# A nanobody against a DUF3783 domain: side chains at a loop-built surface

The nanobody covered a surface made almost entirely of loops on its target, a DUF3783 domain-containing protein from Eubacteriales. One loop presented a largely nonpolar run of isoleucine, proline, glycine, phenylalanine and leucine. Another set threonine and histidine among hydrophobic side chains, and a short, more polar segment completed the site.

Target sequence: MANNAHILLFHVESLKAAHIESLCKNLSIRTSRIKLADYSQKLAYLAGIPGFLREDTDYTGPEFPSEMMVFANMADMLDQFLSEYKKSGIPPIGLKAVITPHNIFWSAADLYEELFKEHQAFQKK

Starting nanobody: QVQLQESGGGLVQAGGSLRLSCTTSGRTSSIVMISWFRQAPGEEREFVGAIPLDNGRTYYADSVKGRFTISRDNAKNTFYLQMNSLKTEDTAVYYCAAFVAVSPNNADDWDLYWGQGTQVTVSS

The predicted pose of the binder on its target:
């Protein structure tokens, strides 16, 4: 069923996050603002996949330097979301990823490091 | 559709070993990952471990790392959970689950299918 679409927000300022949440509500997409203490948790847990429980450790590293937006089970809604996001005038978020069988067991912090490295490599000039 | 059948549960003394099996049938070419979960009485269902079918790199919950091993027998579409050094805390119904791609060309959009479960009881 397509109603499992879920977007996770990391280090997004409160007003901007509220605008994104409003957009997502209109599209029937769930949203979660991920707390700093949960950055060490597996993406499967953060996305609310049944059977993945919170582990007893808190993240003790620094806040991510940049915003990150993570997509879970978007199905055919990802293109629609990105189109509506662009039309909304909400400032873009540069680091974006889709949860896959490859990364679903990564922590959010590990995902951020990988995305940041890829982003830096692309912009190296 | 995908069907999953667990077997191999039973009663075992603490410190002992047990091997669970999960046999898959149906649209098995659409399975992208096989996972094991467990549920103790009065508890939520808990992730135990997983094996993605594309690279075979296994993942485990911290509570079972070093004691449990997932393996695969491709010839029979069968997956195993080898459980060693069992503790009374491991007592639960164990479920095999399959992450099944919704579309043949998009493994990033998947549904979760469950087996019926097999009881494991670890006595002190």
């Amino acid at each position: 069923m397509a109603n499992n679409a879920h977007i996770l927000l990391f280090h997004v300022e409160s007003l901007k996050a509220a605008h994104i949440e409003s957009l997502c509500k209109n599209l029937s997409i769930r949203t979660s603002r991920i707390k700093l203490a949960d950055y060490s948790q597996k993406l499967a847990y953060l996305a609310g996949i049944p059977g993945f429980l919170r582990e007893d450790t808190d993240y003790t590293g620094p806040e991510f330097p940049s915003e990150m937006m993570v997509f879970a089970n978007m199905a055919d809604m990802l293109d629609q979301f990105l189109s509506e996001y662009k039309k909304s005038g909400i400032p873009p978020i540069g680091l974006k990823a889709v949860i896959t069988p490859h990364n679903i067991f990564w922590s959010a912090a590990d995902l951020y490091e990988e995305l940041f490295k890829e982003h830096q490599a692309f912009q190296k000039k | 559709q995908v069907q999953l059948q667990e077997s191999g549960g039973g009663l075992v003394q603490a410190g002992g070993s047990l091997r669970l099996s999960c046999t898959t049938s149906g649209r098995t070419s659409s399975i992208v990952m096989i996972s094991w979960f467990r549920q103790a009485p009065g508890e939520e269902r808990e992730f135990v471990g997983a094996i993605p079918l594309d690279n075979g790199r296994t993942y485990y919950a911290d509570s079972v790392k070093g004691r449990f091993t997932i393996s695969r027998d491709n010839a029979k579409n069968t997956f195993y959970l080898q459980m060693n050094s069992l503790k009374t805390e491991d007592t639960a119904v164990y479920y095999c689950a399959a992450f099944v791609a919704v579309s043949p060309n998009n493994a990033d959009d998947w549904d979760l299918y469950w087996g019926q479960g097999t009881q494991v009881t670890v006595s002190s």

Residues are numbered sequentially along each chain, without an antibody numbering scheme. All structures and effects on binding were computed, and none was tested by experiment.

In the starting model, binder framework residues F37, E46 and F47 covered target G51, F52 and L53, with a backbone hydrogen bond joining F47 to G51. Binder M33, F47, A50 and Y59 gathered around target F105. Of the nanobody's three variable loops, CDR1 also reached target P101, CDR2 met H102, and CDR3 lay against I49, A75, V98 and T100. Each variant carried one swap made on the running best, initially the starting design.

## D54K

Computationally, the binder carrying D54K bound less favorably than the running best. This CDR2 aspartate had rested against target H102 and formed a hydrogen bond with it. Lysine reverses the charge and cannot accept such a bond, which may explain the loss, although its position could not be modelled reliably.

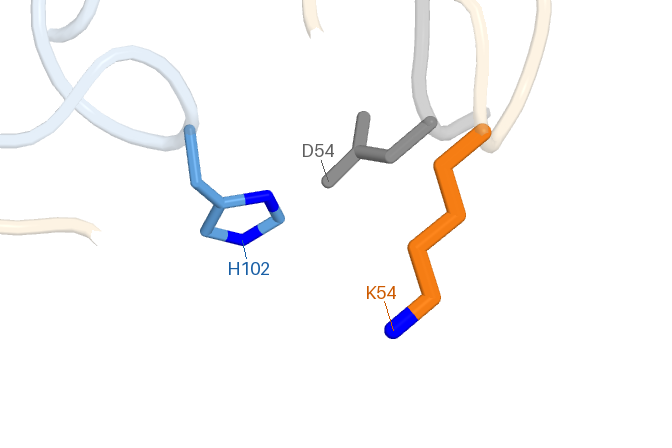
D54K beside target H102, with the old side chain in gray, the new one in orange and the target in blue. Each close-up shows one of several predicted models, with close polar atoms joined by dashes; the description keeps to bonds found in a majority of the models.

## D54I

With D54I present, the binder's hold was predicted to loosen. Isoleucine also had no reliable placement. Its hydrocarbon side chain cannot reproduce the aspartate's hydrogen bond to target H102, and nonpolar bulk was apparently no substitute. D54 stayed.

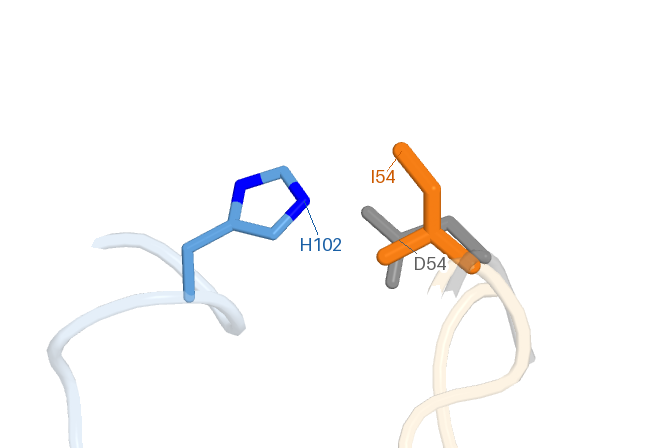
The D54I swap and target H102.

## Y59I

For Y59I, predicted binding was essentially unchanged from the running best. Isoleucine lay against target F105, as the CDR2 tyrosine had, suggesting that an aromatic ring was not strictly required in this background. The swap was not carried forward.

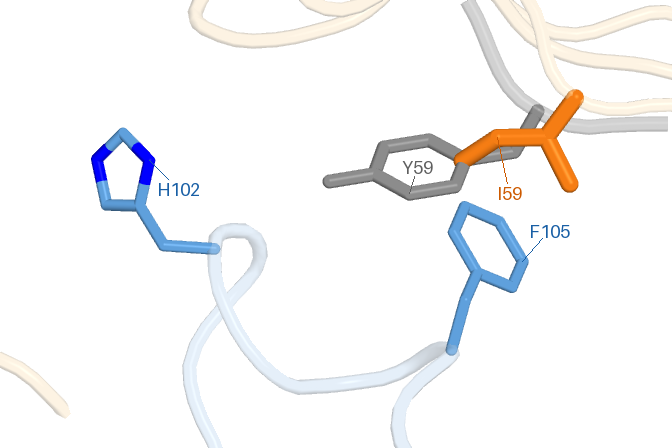
Y59I with target H102 and F105.

## W110K

In the calculations, the W110K variant bound far less favorably than the running best. The CDR3 tryptophan had leaned on target I49, whereas the lysine could not be placed with confidence. A flexible, charged chain was probably a poor replacement for a broad ring on this nonpolar surface, and W110 remained.

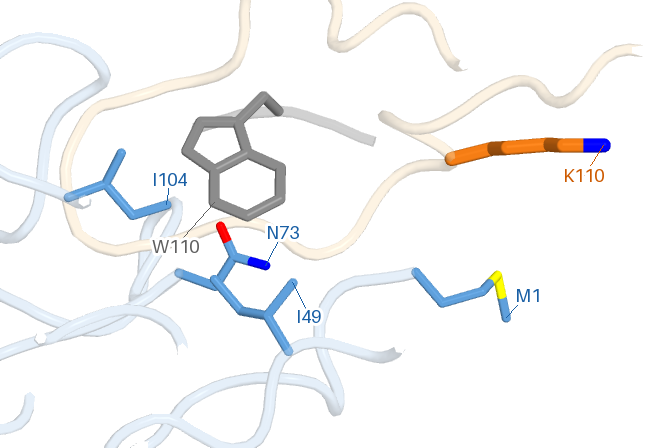
W110K laid onto the earlier design's pose, with target M1, I49, N73 and I104.

## P52I

Once P52I was in place, the modelled hold tightened, and this variant became the running best. The CDR2 proline had made no consistent contact, and isoleucine only grazed target P101, H102 and F105. Elsewhere, binder D109 gained a hydrogen bond to the backbone of target A75. With so little direct contact, the benefit may have been partly indirect, perhaps from releasing proline's backbone constraint.

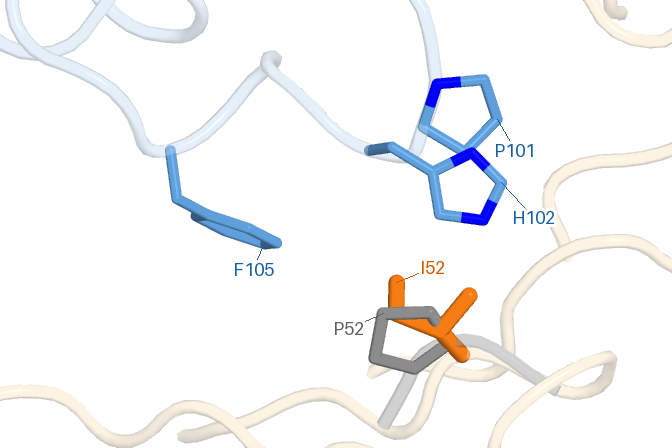
P52I with target P101, H102 and F105.

## D54S

For D54S, computed binding deteriorated relative to the running best. Aspartate's hydrogen bond to target H102 gave way to a glancing contact. Serine can form hydrogen bonds but may have been too short here. Together with the lysine and isoleucine results, this suggested a preference for the carboxylate, which was kept.

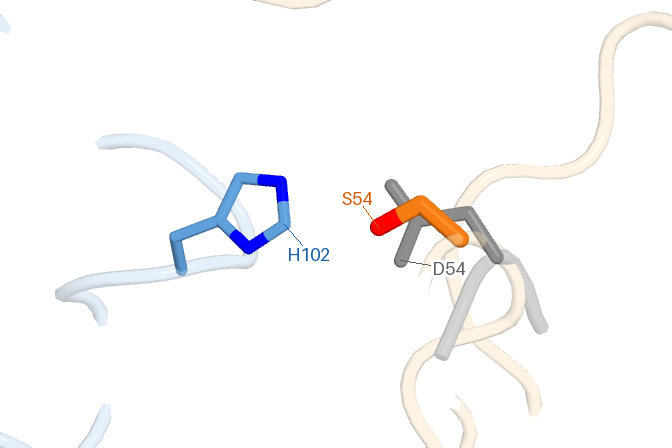
The D54S swap beside target H102.

## D108A

The binder carrying D108A was computed to bind more favorably and became the running best. In CDR3, aspartate had pressed against target V98 and T100, while alanine only brushed N73, V98, I99 and T100. Removing the carboxylate plausibly spared the cost of drawing a charge out of water without a compensating partner.

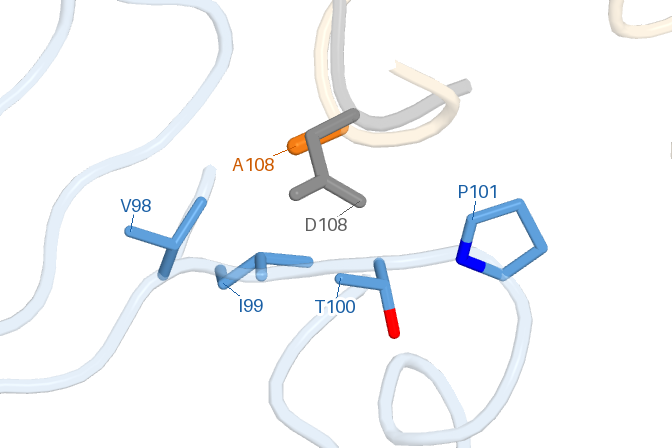
D108A with target V98, I99, T100 and P101.

## Y59S

With Y59S present, the predicted grip loosened. Serine still contacted target F105, and binder A107 gained a contact with target P101. The small, polar side chain probably covered the phenylalanine less effectively than tyrosine, which was retained.

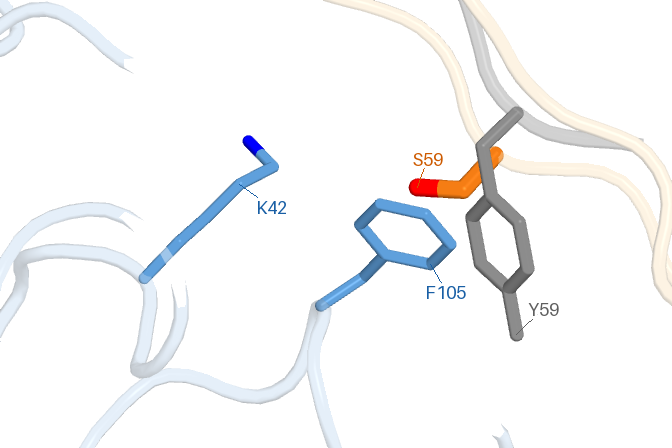
Y59S with target K42 and F105.

## F99Y

For F99Y, modelled binding fell below that of the running best. The CDR3 phenylalanine had rested on target I49, but tyrosine found no lasting contact, and binder W110 lost its contact with target I104. The added hydroxyl may have been hard to accommodate in these nonpolar surroundings. F99 stayed.

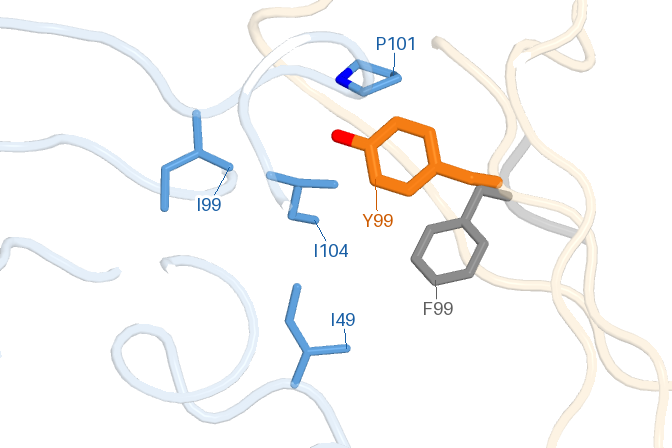
F99Y with target I49, I99, P101 and I104.

## Y59L

Computationally, the Y59L variant bound far less favorably than the running best and was set aside. Leucine still met target F105, but CDR3 contacts changed: binder F99 lost target I49, and binder W110 lost its backbone hydrogen bond to target N73 while gaining contact with P101. Leucine's shape may have shifted the nanobody's seating. Its isomer isoleucine had been tolerated, though on an earlier design, so hydrophobicity alone was a poor guide.

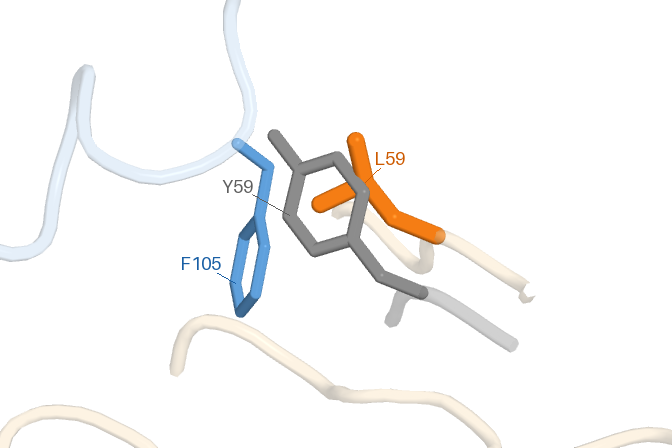
The Y59L swap and target F105.

## V32W

With V32W in CDR1, the hold was predicted to tighten, giving a new running best. Valine had contacted target P101, and tryptophan reached both P101 and I104. Binder A107 also gained P101, while binder W110 gave up I104. The larger ring probably helped by spanning more of this hydrophobic patch.

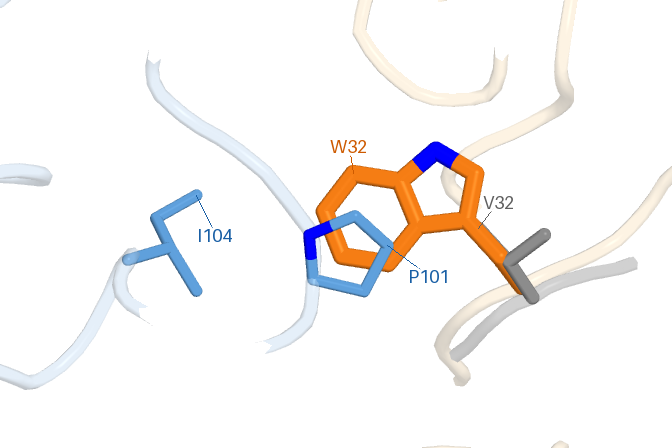
V32W with target P101 and I104.

## A108N

For A108N, predicted binding deteriorated. Alanine had only skimmed target N73, M74, V98 and I99, whereas asparagine settled against T100. Like the earlier aspartate, it brought a short polar side chain to the surface without an evident hydrogen bond, possibly shedding water for little return. The swap was dropped.

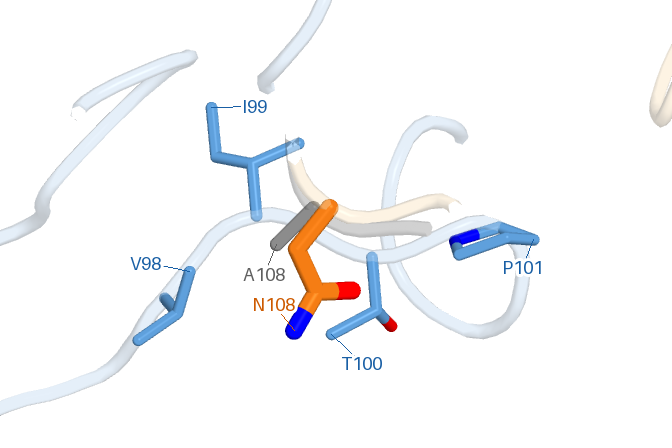
A108N with target V98, I99, T100 and P101.

## W110M

In the models, the binder carrying W110M bound less favorably than the running best. Methionine preserved the contacts with target I49 and N73, including the backbone hydrogen bond to N73, but exchanged I99 for I104. Binder A107 also lost target P101. A flexible nonpolar chain apparently replaced only part of what the rigid indole supplied, and tryptophan stayed.

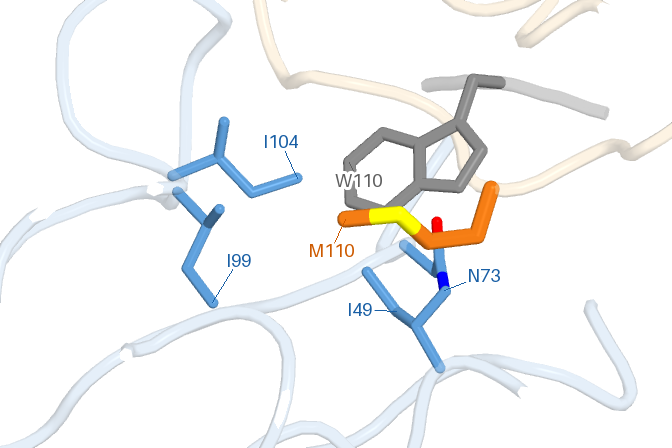
W110M with target I49, N73, I99 and I104.

## M33I

With M33I in CDR1, the computed hold weakened. Isoleucine kept methionine's contact with target F105 and added P101. Binder I52 and D54 gained packing against target H102, and binder F99 against target F52, but binder W32 lost target I104. That loss may have outweighed the gains, although the contacts gave no clear explanation. M33 was kept.

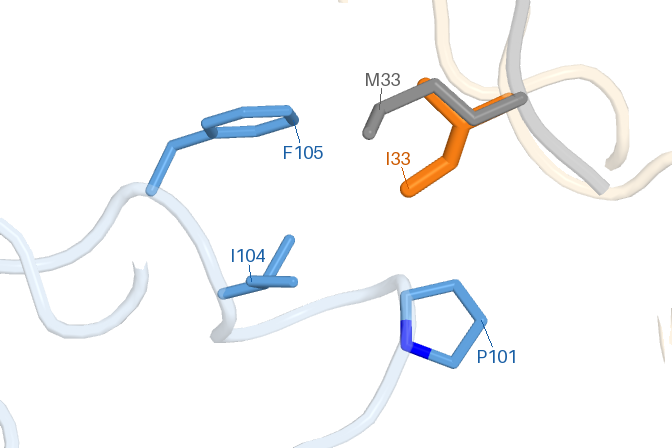
M33I with target P101, I104 and F105.

## Y59M

For Y59M, expected binding declined relative to the running best. Methionine met target F105, as every residue tried at this position had, so the contacts did not explain the decline. Tyrosine remained.

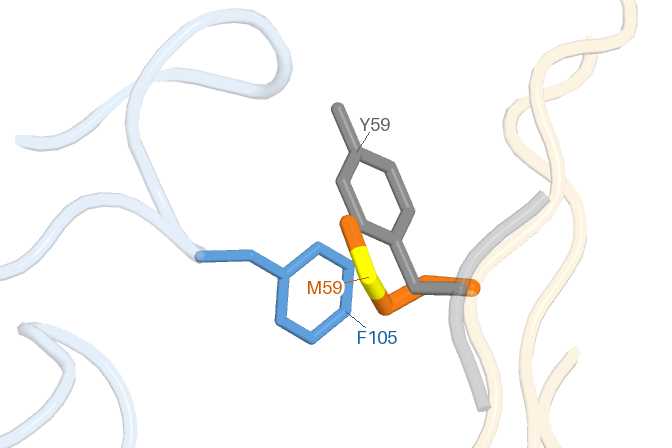
The Y59M swap beside target F105.

## A107M

Computationally, the A107M variant bound comparably to the running best. Both side chains at this CDR3 position contacted target P101. Methionine's extra length found no new partner, consistent with the lack of benefit, and alanine was retained.

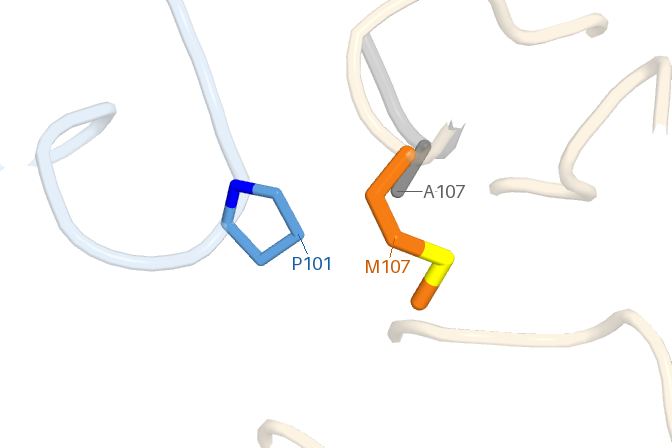
A107M with target P101.

## A108Y

With A108Y present, the predicted hold tightened, and the swap was kept. Alanine's faint contacts with target N73, M74, V98 and I99 gave way to tyrosine packing against T100 and P101. Binder W110 gained target A72, while binder A107 lost P101. Aromatic rings often stack well on proline, which may explain why tyrosine surpassed alanine when aspartate and asparagine did not.

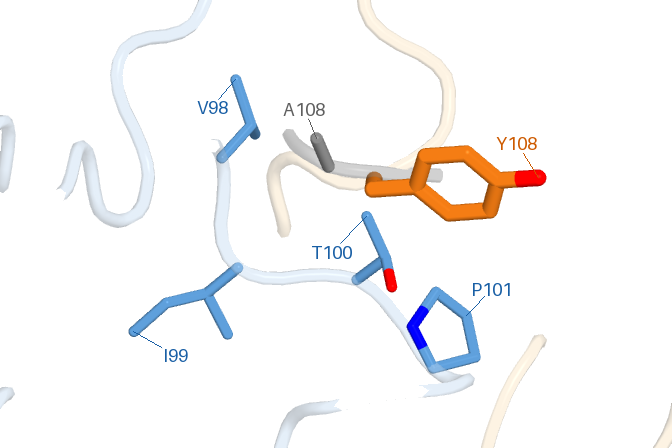
A108Y with target V98, I99, T100 and P101.

## V32W, P52I and D108Y together

The best design overall combined V32W, P52I and D108Y, the last reached by way of alanine. It was predicted to bind far better than the start, and its interface was modelled with confidence.

Final nanobody: QVQLQESGGGLVQAGGSLRLSCTTSGRTSSIWMISWFRQAPGEEREFVGAIILDNGRTYYADSVKGRFTISRDNAKNTFYLQMNSLKTEDTAVYYCAAFVAVSPNNAYDWDLYWGQGTQVTVSS

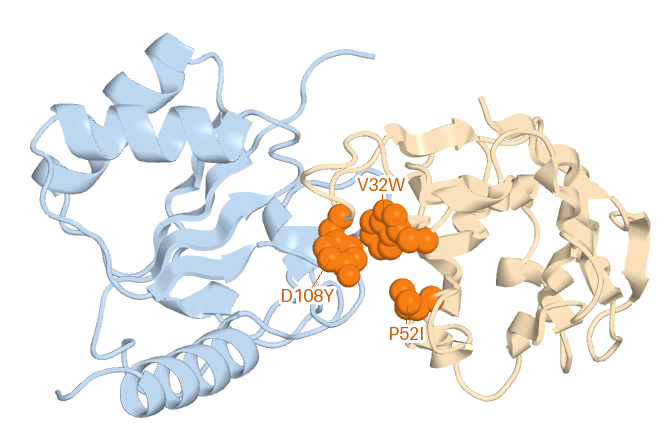
The whole final complex, with the target pale blue, the binder pale orange and the side chains that differ from the start as orange spheres.

## What this target wants from a binder

The predictions favored broad aromatic side chains against the target's loops. Binder W32 covered target P101 and I104, Y108 covered T100 and P101, and F99 rested on I49. Binder W110 bridged all three segments of the site through target I49, A72, N73 and I99.

Other contacts supported this core but were never varied. Binder F37, E46, F47 and L112 lined the target loop from P50 to L53, while binder N106 hydrogen-bonded to the backbone of target A75 and binder D109 lay against N73 and A75.

Around target F105, the models favored binder M33 and Y59. Isoleucine was tolerated at 59, but serine, methionine and especially leucine were not, despite keeping the contact. Isoleucine was preferred to proline at binder position 52. Aspartate was preferred at 54, plausibly for its hydrogen bond to target H102, although that bond was not among the final model's steady contacts.

The predictions argued against short polar side chains at binder position 108, an added hydroxyl at 99, isoleucine at 33, and replacing W110, above all with lysine. They favored side chains whose shape and polarity suited the local surface, and additional contacts alone did not ensure a better design.